# Reading the interface of a minibinder against hexulose-6-phosphate synthase

The target, listed as hexulose-6-phosphate synthase from Betaproteobacteria and possibly a single domain of it: MSKRQKRLERFLAIPKDFRWDELVTVMEDLGFDLDQSGGGSHGHFVLRTDPDKVIATYRPHPNGIMYSVQIKETVKKLKELGVLK

The starting binder, 80 residues long: QNPGEVTEEELSDFRDMVSAMIPLEKYGISTLEEFREAILTNPEFREEVEELLEEIAEDHEDSPNYQYQRSIFDRLLRAA

Modelled complex:
């Protein structure tokens, strides 16, 4: 099983210790680009094939360990947008 | 120095965290001042933010990230 597939499976399990860099990688694999042009810890993922499909995101300080609820919300939004089943 | 006072940087970071999980436009919030005001004066918004923090705490109570954010929320309410 590839590292890409293992990371996706880990993301979908709603882990307590998912890192920011892992989230960015998973979202890029799903077809999103990260837009941090607004500055700060704030950003959003924009689907390359449909720029109206946007998911807000936040990088936790200081170590970029994602809140599990944040991963859960991201999975929910991906399903709502039709990117995940 | 005023260690209990929430700085603009802290408030901005807290708003950024909240906005990733709660749509601020639902409450008519577009500025940092409106965010502060909504925490203090809108019980529906405040309850939703508190529920978010409690949900984060289920897995992250001992996390420095969570403790930082929780401290901001508590200090905002204490200053009112």

The site consists largely of target loops, which present His42, Thr57, Tyr58, Pro60, His61 and Tyr67, with Lys16 nearby. An adjoining target helix adds Ser68, Val69, Gln70 and Lys72. The binder meets this surface with helices 1, 3 and 4.

All structures and binding outcomes here are computer predictions, not measurements. Each variant is built on the best design so far, called the reference, and compared with it.

## 1. Binder position 16

How does mutating aspartate 16 to asparagine change binding?

It greatly boosts predicted binding. This helix 1 residue rests against target His42 and Tyr58 both before and after, so the main change is the loss of a negative charge. Elsewhere, binder Asp13 gains a hydrogen bond to target Ser41, and binder Asn65 gains one to target Tyr58. A neutral amide may be easier to bury against these rings, especially with Asp13 just one turn away. This variant becomes the reference.

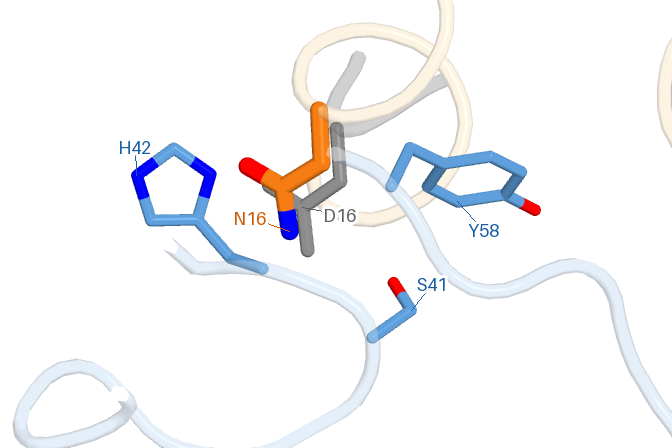
Aspartate 16 to asparagine beside target Ser41, His42 and Tyr58, with the old side chain in gray, the new one in orange and target residues in blue. These views use one predicted model apiece and draw its polar contacts as dashes; some don't hold up in repeat predictions, and the text doesn't count them.

## 2. Binder positions 17 and 52

Do methionine 17 to histidine and leucine 52 to alanine confer improved recognition of the target?

No, predicted recognition worsens sharply. His17 in helix 1 still lies against target Tyr58 and Tyr67, but is more polar than methionine. Ala52 in helix 3 hardly reaches target Val69, which leucine covered, and binder Asp13 loses hydrogen bonds. Poorer hydrophobic packing is a plausible cause, though either mutation could be responsible. Both are dropped.

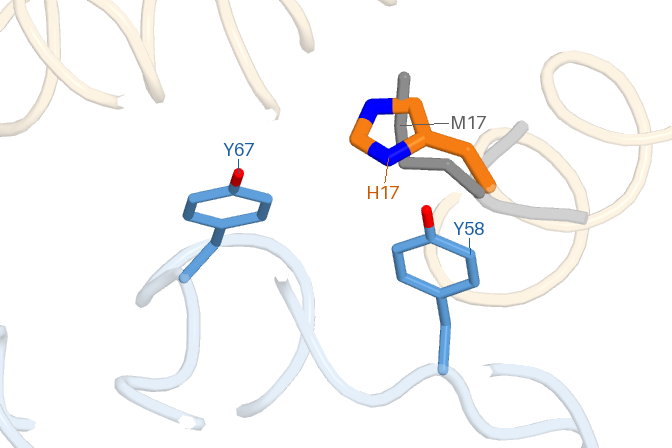
Methionine 17 to histidine, with target Tyr58 and Tyr67.

## 3. Binder position 13

Does the aspartate 13 to asparagine variant outperform the reference?

No, it is predicted to underperform by a wide margin. From helix 1, the aspartate hydrogen-bonds to target Ser41, Tyr58 and His61, whereas asparagine keeps only the Tyr58 contacts. The carboxylate may be the better partner for this polar cluster in the present design. Asp13 stays.

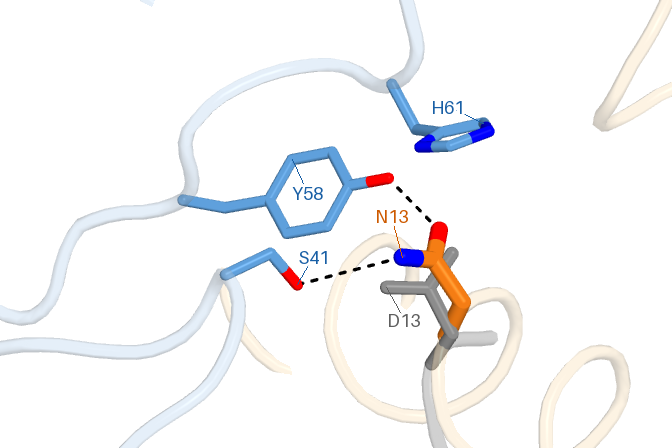
Aspartate 13 to asparagine, with target Ser41, Tyr58 and His61.

## 4. Binder position 21

What does methionine 21 to leucine do to binding?

It badly erodes predicted binding. The helix 1 methionine lies across target Val69 and Gln70. Leucine keeps Gln70 but trades Val69 for the charged Glu73, and binder Asn65 loses its side-chain hydrogen bonds to target Tyr58 and Tyr67. A flexible, unbranched chain seems to fit this spot better, and Met21 stays.

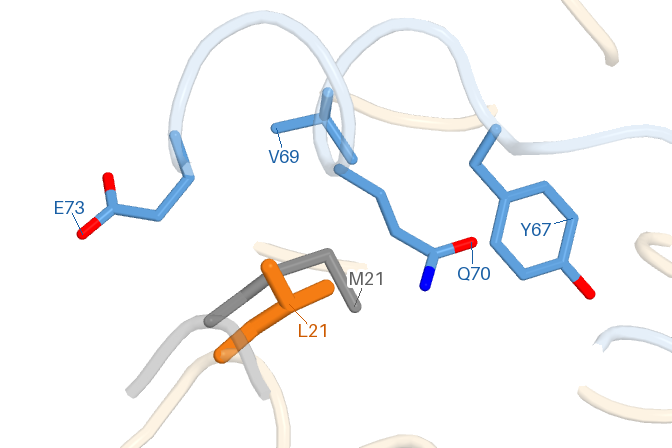
Methionine 21 to leucine, with target Tyr67, Val69, Gln70 and Glu73.

## 5. Binder positions 20, 65 and 69

Do alanine 20 to threonine, asparagine 65 to aspartate and glutamine 69 to asparagine improve recognition?

No, predicted recognition is essentially unaffected. Thr20 spreads from target Thr57 onto Ala56 and Tyr58. In helix 4, Asp65 keeps the hydrogen bonds to target Tyr58 and Tyr67 and adds bonding to the His61 backbone, while Asn69 preserves the bond to Tyr58. Binder Asp13, however, lets go of target Ser41 and Tyr58. Gains and losses may cancel, and the reference is unchanged.

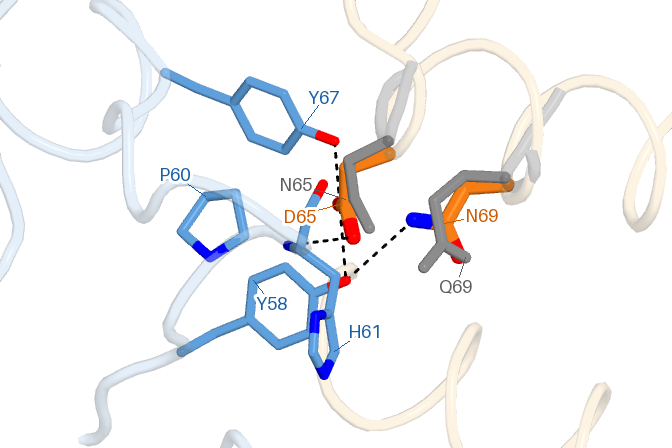
Asparagine 65 to aspartate and glutamine 69 to asparagine, with target Tyr58, Pro60, His61 and Tyr67.

## 6. Binder positions 64 and 65

Does a variant with proline 64 to glutamate and asparagine 65 to aspartate outperform the reference?

Yes, it is predicted to outperform. Proline made no lasting contact, whereas Glu64 rests on target Pro62. Asp65 again bonds to target Tyr58, Tyr67 and the His61 backbone, and binder Tyr66 now leans on target Tyr67. Helix 4 appears better seated, with a carboxylate well suited to the tyrosine hydroxyls. Binder Asp13 again releases target Ser41 and Tyr58, so those bonds are not always needed. The mutations cannot be credited separately here, and both enter the reference.

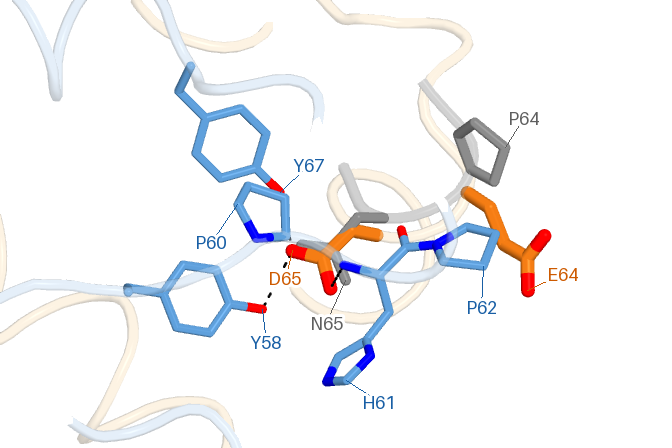
Asparagine 65 to aspartate and proline 64 to glutamate, with target Tyr58, Pro60, His61, Pro62 and Tyr67.

## 7. Binder positions 16, 56 and 65

How do asparagine 16 to serine, isoleucine 56 to valine and aspartate 65 to phenylalanine change binding?

They severely erode predicted binding, and the variant cannot be placed reliably on the target. In the reference, Asn16 bonds to target His42, Ile56 covers target Tyr67 and Val69, and Asp65 sits in a polar niche. Phenylalanine is bulky and cannot replace the aspartate's hydrogen bonds, making it a likely suspect, though its effect is not isolated. None is kept.

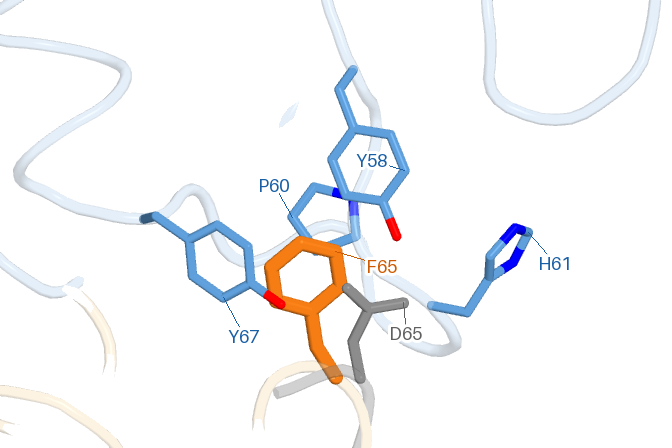
Aspartate 65 to phenylalanine, with the variant laid onto the reference pose beside target Tyr58, Pro60, His61 and Tyr67.

## 8. Binder positions 17 and 65

Do methionine 17 to phenylalanine and aspartate 65 to asparagine confer improved recognition?

No, predicted recognition is much worse. Phe17 touches target Tyr58 and Tyr67, as methionine did. Asn65 gives up the side-chain bonds to those tyrosines and turns toward target Asn63 and Ile65. That rearrangement may be costly, as may a rigid ring at position 17. The reference stands.

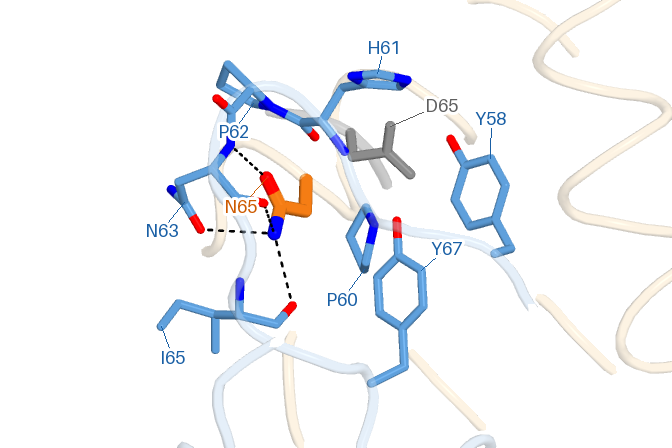
Aspartate 65 to asparagine, with target Tyr58, Pro60, His61, Pro62, Asn63, Ile65 and Tyr67.

## 9. Binder positions 20 and 56

Does a variant with alanine 20 to tyrosine and isoleucine 56 to methionine outperform the reference?

No, it is predicted to fall far short. Tyr20 reaches well beyond alanine's contact with target Thr57, touching Ala56 and Tyr58 and hydrogen-bonding to His42. But Met56 loses target Val69, binder Met17 leaves target Tyr67, and binder Asp59 loses its salt bridge to target Lys16. The large ring may gain its contacts by displacing others, or methionine may simply fit poorly. Neither is kept.

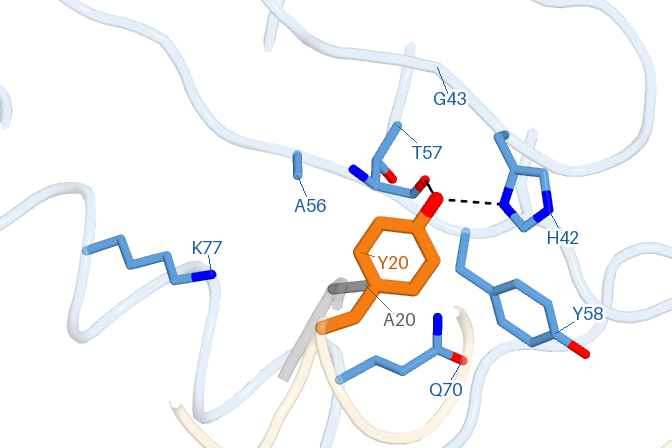
Alanine 20 to tyrosine, with target His42, Gly43, Ala56, Thr57, Tyr58, Gln70 and Lys77.

## 10. Binder positions 56, 60 and 69

What do isoleucine 56 to valine, histidine 60 to phenylalanine and glutamine 69 to asparagine do to binding?

They boost predicted binding. In helix 3, Phe60 gives up histidine's hydrogen bond to the target Ser68 backbone but packs more broadly, adding Met66 and Ser68 to Lys16 and Tyr67. Val56 still covers target Tyr67 and Val69, and Asn69 still bonds to target Tyr58. Wider nonpolar coverage is a reasonable explanation, although the gain belongs to the set. All three enter the reference.

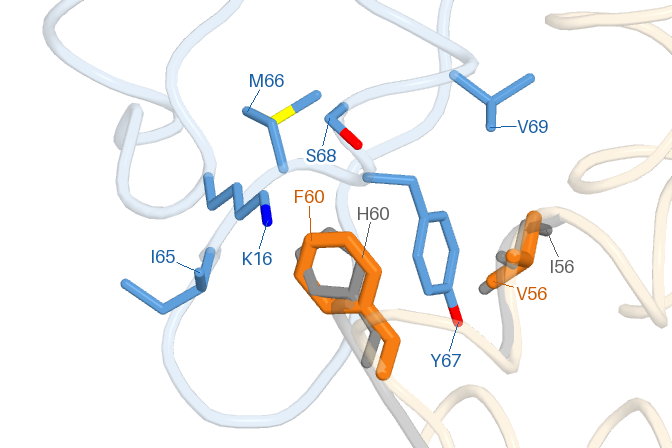
Histidine 60 to phenylalanine and isoleucine 56 to valine, with target Lys16, Ile65, Met66, Tyr67, Ser68 and Val69.

## 11. Binder positions 20, 42 and 66

Do alanine 20 to threonine, asparagine 42 to aspartate and tyrosine 66 to phenylalanine improve recognition?

No, predicted recognition stays about the same. Thr20 adds target Tyr58 to its neighbors Thr57 and Gln70, while binder Asn16 loses its contact with that ring. Position 42, in a binder loop, has no lasting target contact in either form. Phe66 retains both the packing and the backbone hydrogen bond with target Tyr67, neither of which requires a hydroxyl at 66. The reference is unchanged.

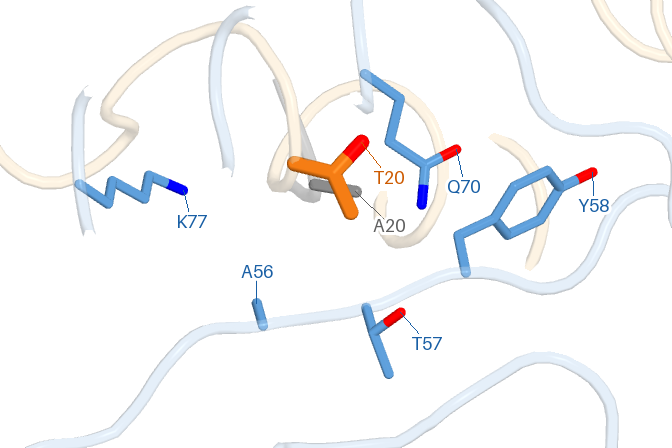
Alanine 20 to threonine, with target Ala56, Thr57, Tyr58, Gln70 and Lys77.

## 12. Binder positions 4 and 20

Does a variant with glycine 4 to leucine and alanine 20 to threonine outperform the reference?

No, they are predicted to perform alike. Position 4 lies in a loop and engages the target neither before nor after. Thr20 adds packing on target Ala56 and Tyr58 and a backbone bond to Lys77, while binder Met21 shifts from target Tyr67 toward Glu73. The extra contacts bring no evident advantage, and neither mutation is kept.

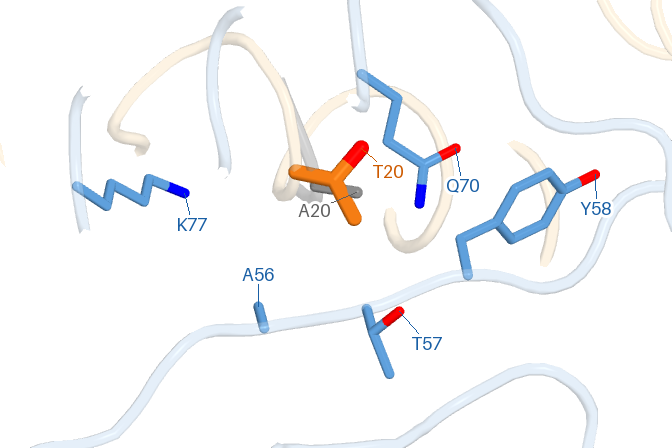
Alanine 20 to threonine, with target Ala56, Thr57, Tyr58, Gln70 and Lys77.

## 13. Binder position 65

How does aspartate 65 to asparagine, on its own, change binding?

It greatly erodes predicted binding, leaving no dependable model of the complex. The two side chains are nearly the same size, which points to the carboxylate and its bonds to target Tyr58, Tyr67 and the His61 backbone. Earlier references accommodated asparagine, so the dependence probably reflects the interface as it now stands. Asp65 stays.

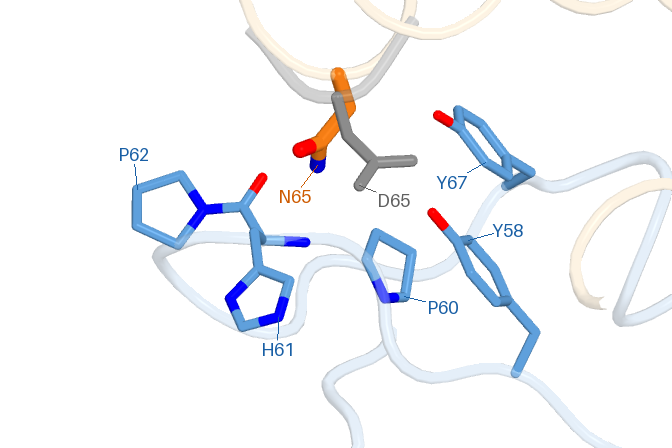
Aspartate 65 to asparagine, with the variant laid onto the reference pose beside target Tyr58, Pro60, His61, Pro62 and Tyr67.

## 14. Binder position 64

Does glutamate 64 to isoleucine confer improved recognition?

No, predicted recognition worsens greatly. Both residues touch target Pro62, so the local contact does not explain the loss. Farther away, binder Asn16, Met17 and Val56 lose packing on target Tyr58, Tyr67 and Val69, respectively. Glutamate often stabilizes the start of a helix, and a branched hydrophobic replacement may unsettle helix 4. Glu64 stays.

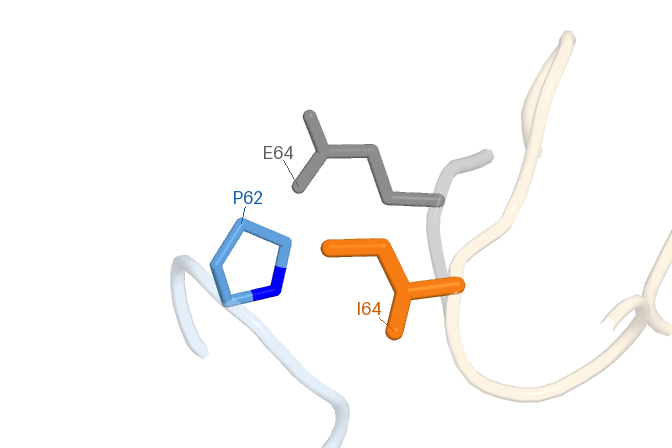
Glutamate 64 to isoleucine, with target Pro62.

## 15. Binder positions 20 and 66

Does a variant with alanine 20 to threonine and tyrosine 66 to phenylalanine outperform the reference?

No, their predicted performance is similar. Thr20 again extends onto target Ala56 and Tyr58, binder Met21 again trades target Tyr67 for Glu73, and Phe66 preserves the contacts with target Tyr67. Both mutations appear tolerated, but neither is adopted.

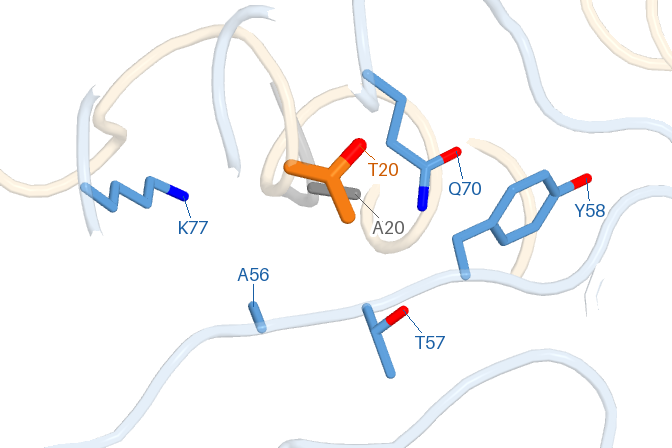
Alanine 20 to threonine, with target Ala56, Thr57, Tyr58, Gln70 and Lys77.

## 16. Binder positions 56, 60 and 65

What do valine 56 to isoleucine, phenylalanine 60 to histidine and aspartate 65 to asparagine do to binding?

They sharply erode predicted binding. Ile56 touches the same target residues as valine. His60 regains the bond to the target Ser68 backbone but loses Met66, and Asn65 again turns toward target Asn63 and Ile65, abandoning its side-chain bonds to the tyrosines. Variant 13 suggests that the mutation at 65 could be enough to explain the drop. The reference stands.

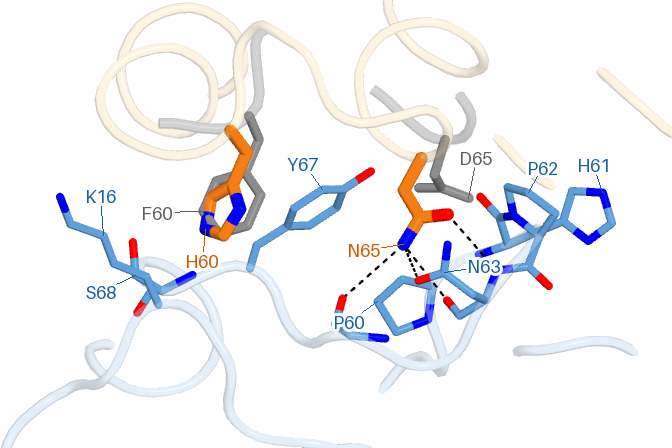
Aspartate 65 to asparagine and phenylalanine 60 to histidine, with target Lys16, Pro60, His61, Pro62, Asn63, Ile65, Tyr67 and Ser68.

## 17. Binder positions 55 and 60

Do glutamate 55 to arginine and phenylalanine 60 to valine improve recognition?

No, predicted recognition worsens. Arg55 in helix 3 still touches target Val69, but replaces a salt bridge to target Lys72 with a nearby like charge. Val60 reaches only target Tyr67, leaving Lys16, Met66 and Ser68. Repulsion and lost packing could each contribute, and neither mutation is kept.

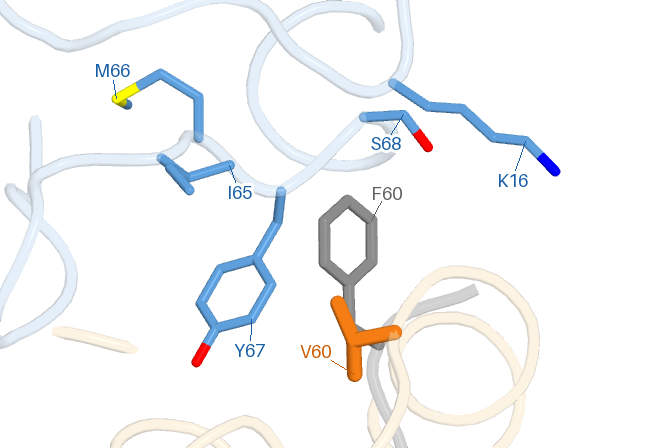
Phenylalanine 60 to valine, with target Lys16, Ile65, Met66, Tyr67 and Ser68.

## What this target wants from a binder

The best design overall is variant 10: QNPGEVTEEELSDFRNMVSAMIPLEKYGISTLEEFREAILTNPEFREEVEELLEEVAEDFEDSEDYQYNRSIFDRLLRAA

It differs from the start at Asn16, Val56, Phe60, Glu64, Asp65 and Asn69. It is predicted to bind far better, and its interface is modelled with confidence.

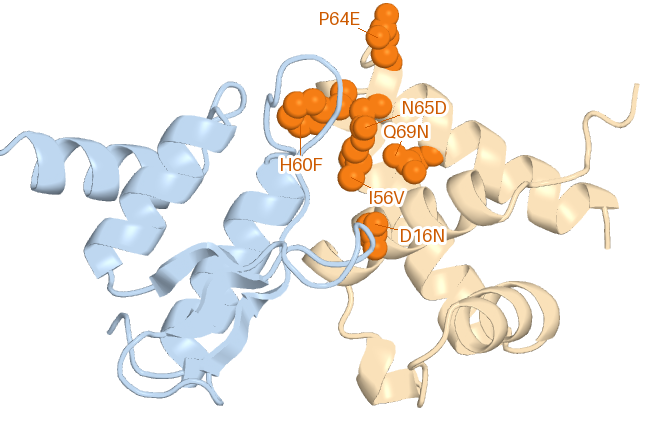
The whole final complex, with the target in pale blue, the binder in pale orange and the side chains that differ from the start as orange spheres.

The predictions favor a binder organized around target Tyr58 and Tyr67. On helix 4, they favor aspartate at 65, bonded to both tyrosines and the His61 backbone, with glutamate at 64 beside target Pro62. Either amide at 69 can bond to target Tyr58, and either tyrosine or phenylalanine at 66 can rest on target Tyr67.

On helix 1, they favor neutral asparagine at 16, methionine at 21 and a small residue, alanine or threonine, at 20. Methionine at 17 covers both target tyrosines, though its replacements appear only in combination with other mutations. Aspartate at 13 is worth keeping, even though it is not among the main final contacts.

On helix 3, the favored design has valine at 56 over target Tyr67 and Val69, and phenylalanine at 60 across target Lys16, Met66, Tyr67 and Ser68. Binder Glu55 and Asp59 pair with target Lys72 and Lys16, respectively.

The predictions argue most directly against aspartate at binder position 16, asparagine at 13, leucine at 21, isoleucine at 64 and a return to asparagine at 65. With less certainty, because the mutations come in groups, they also disfavor large rings at 20 or 65, a small side chain at 60 and a positive charge facing target Lys72.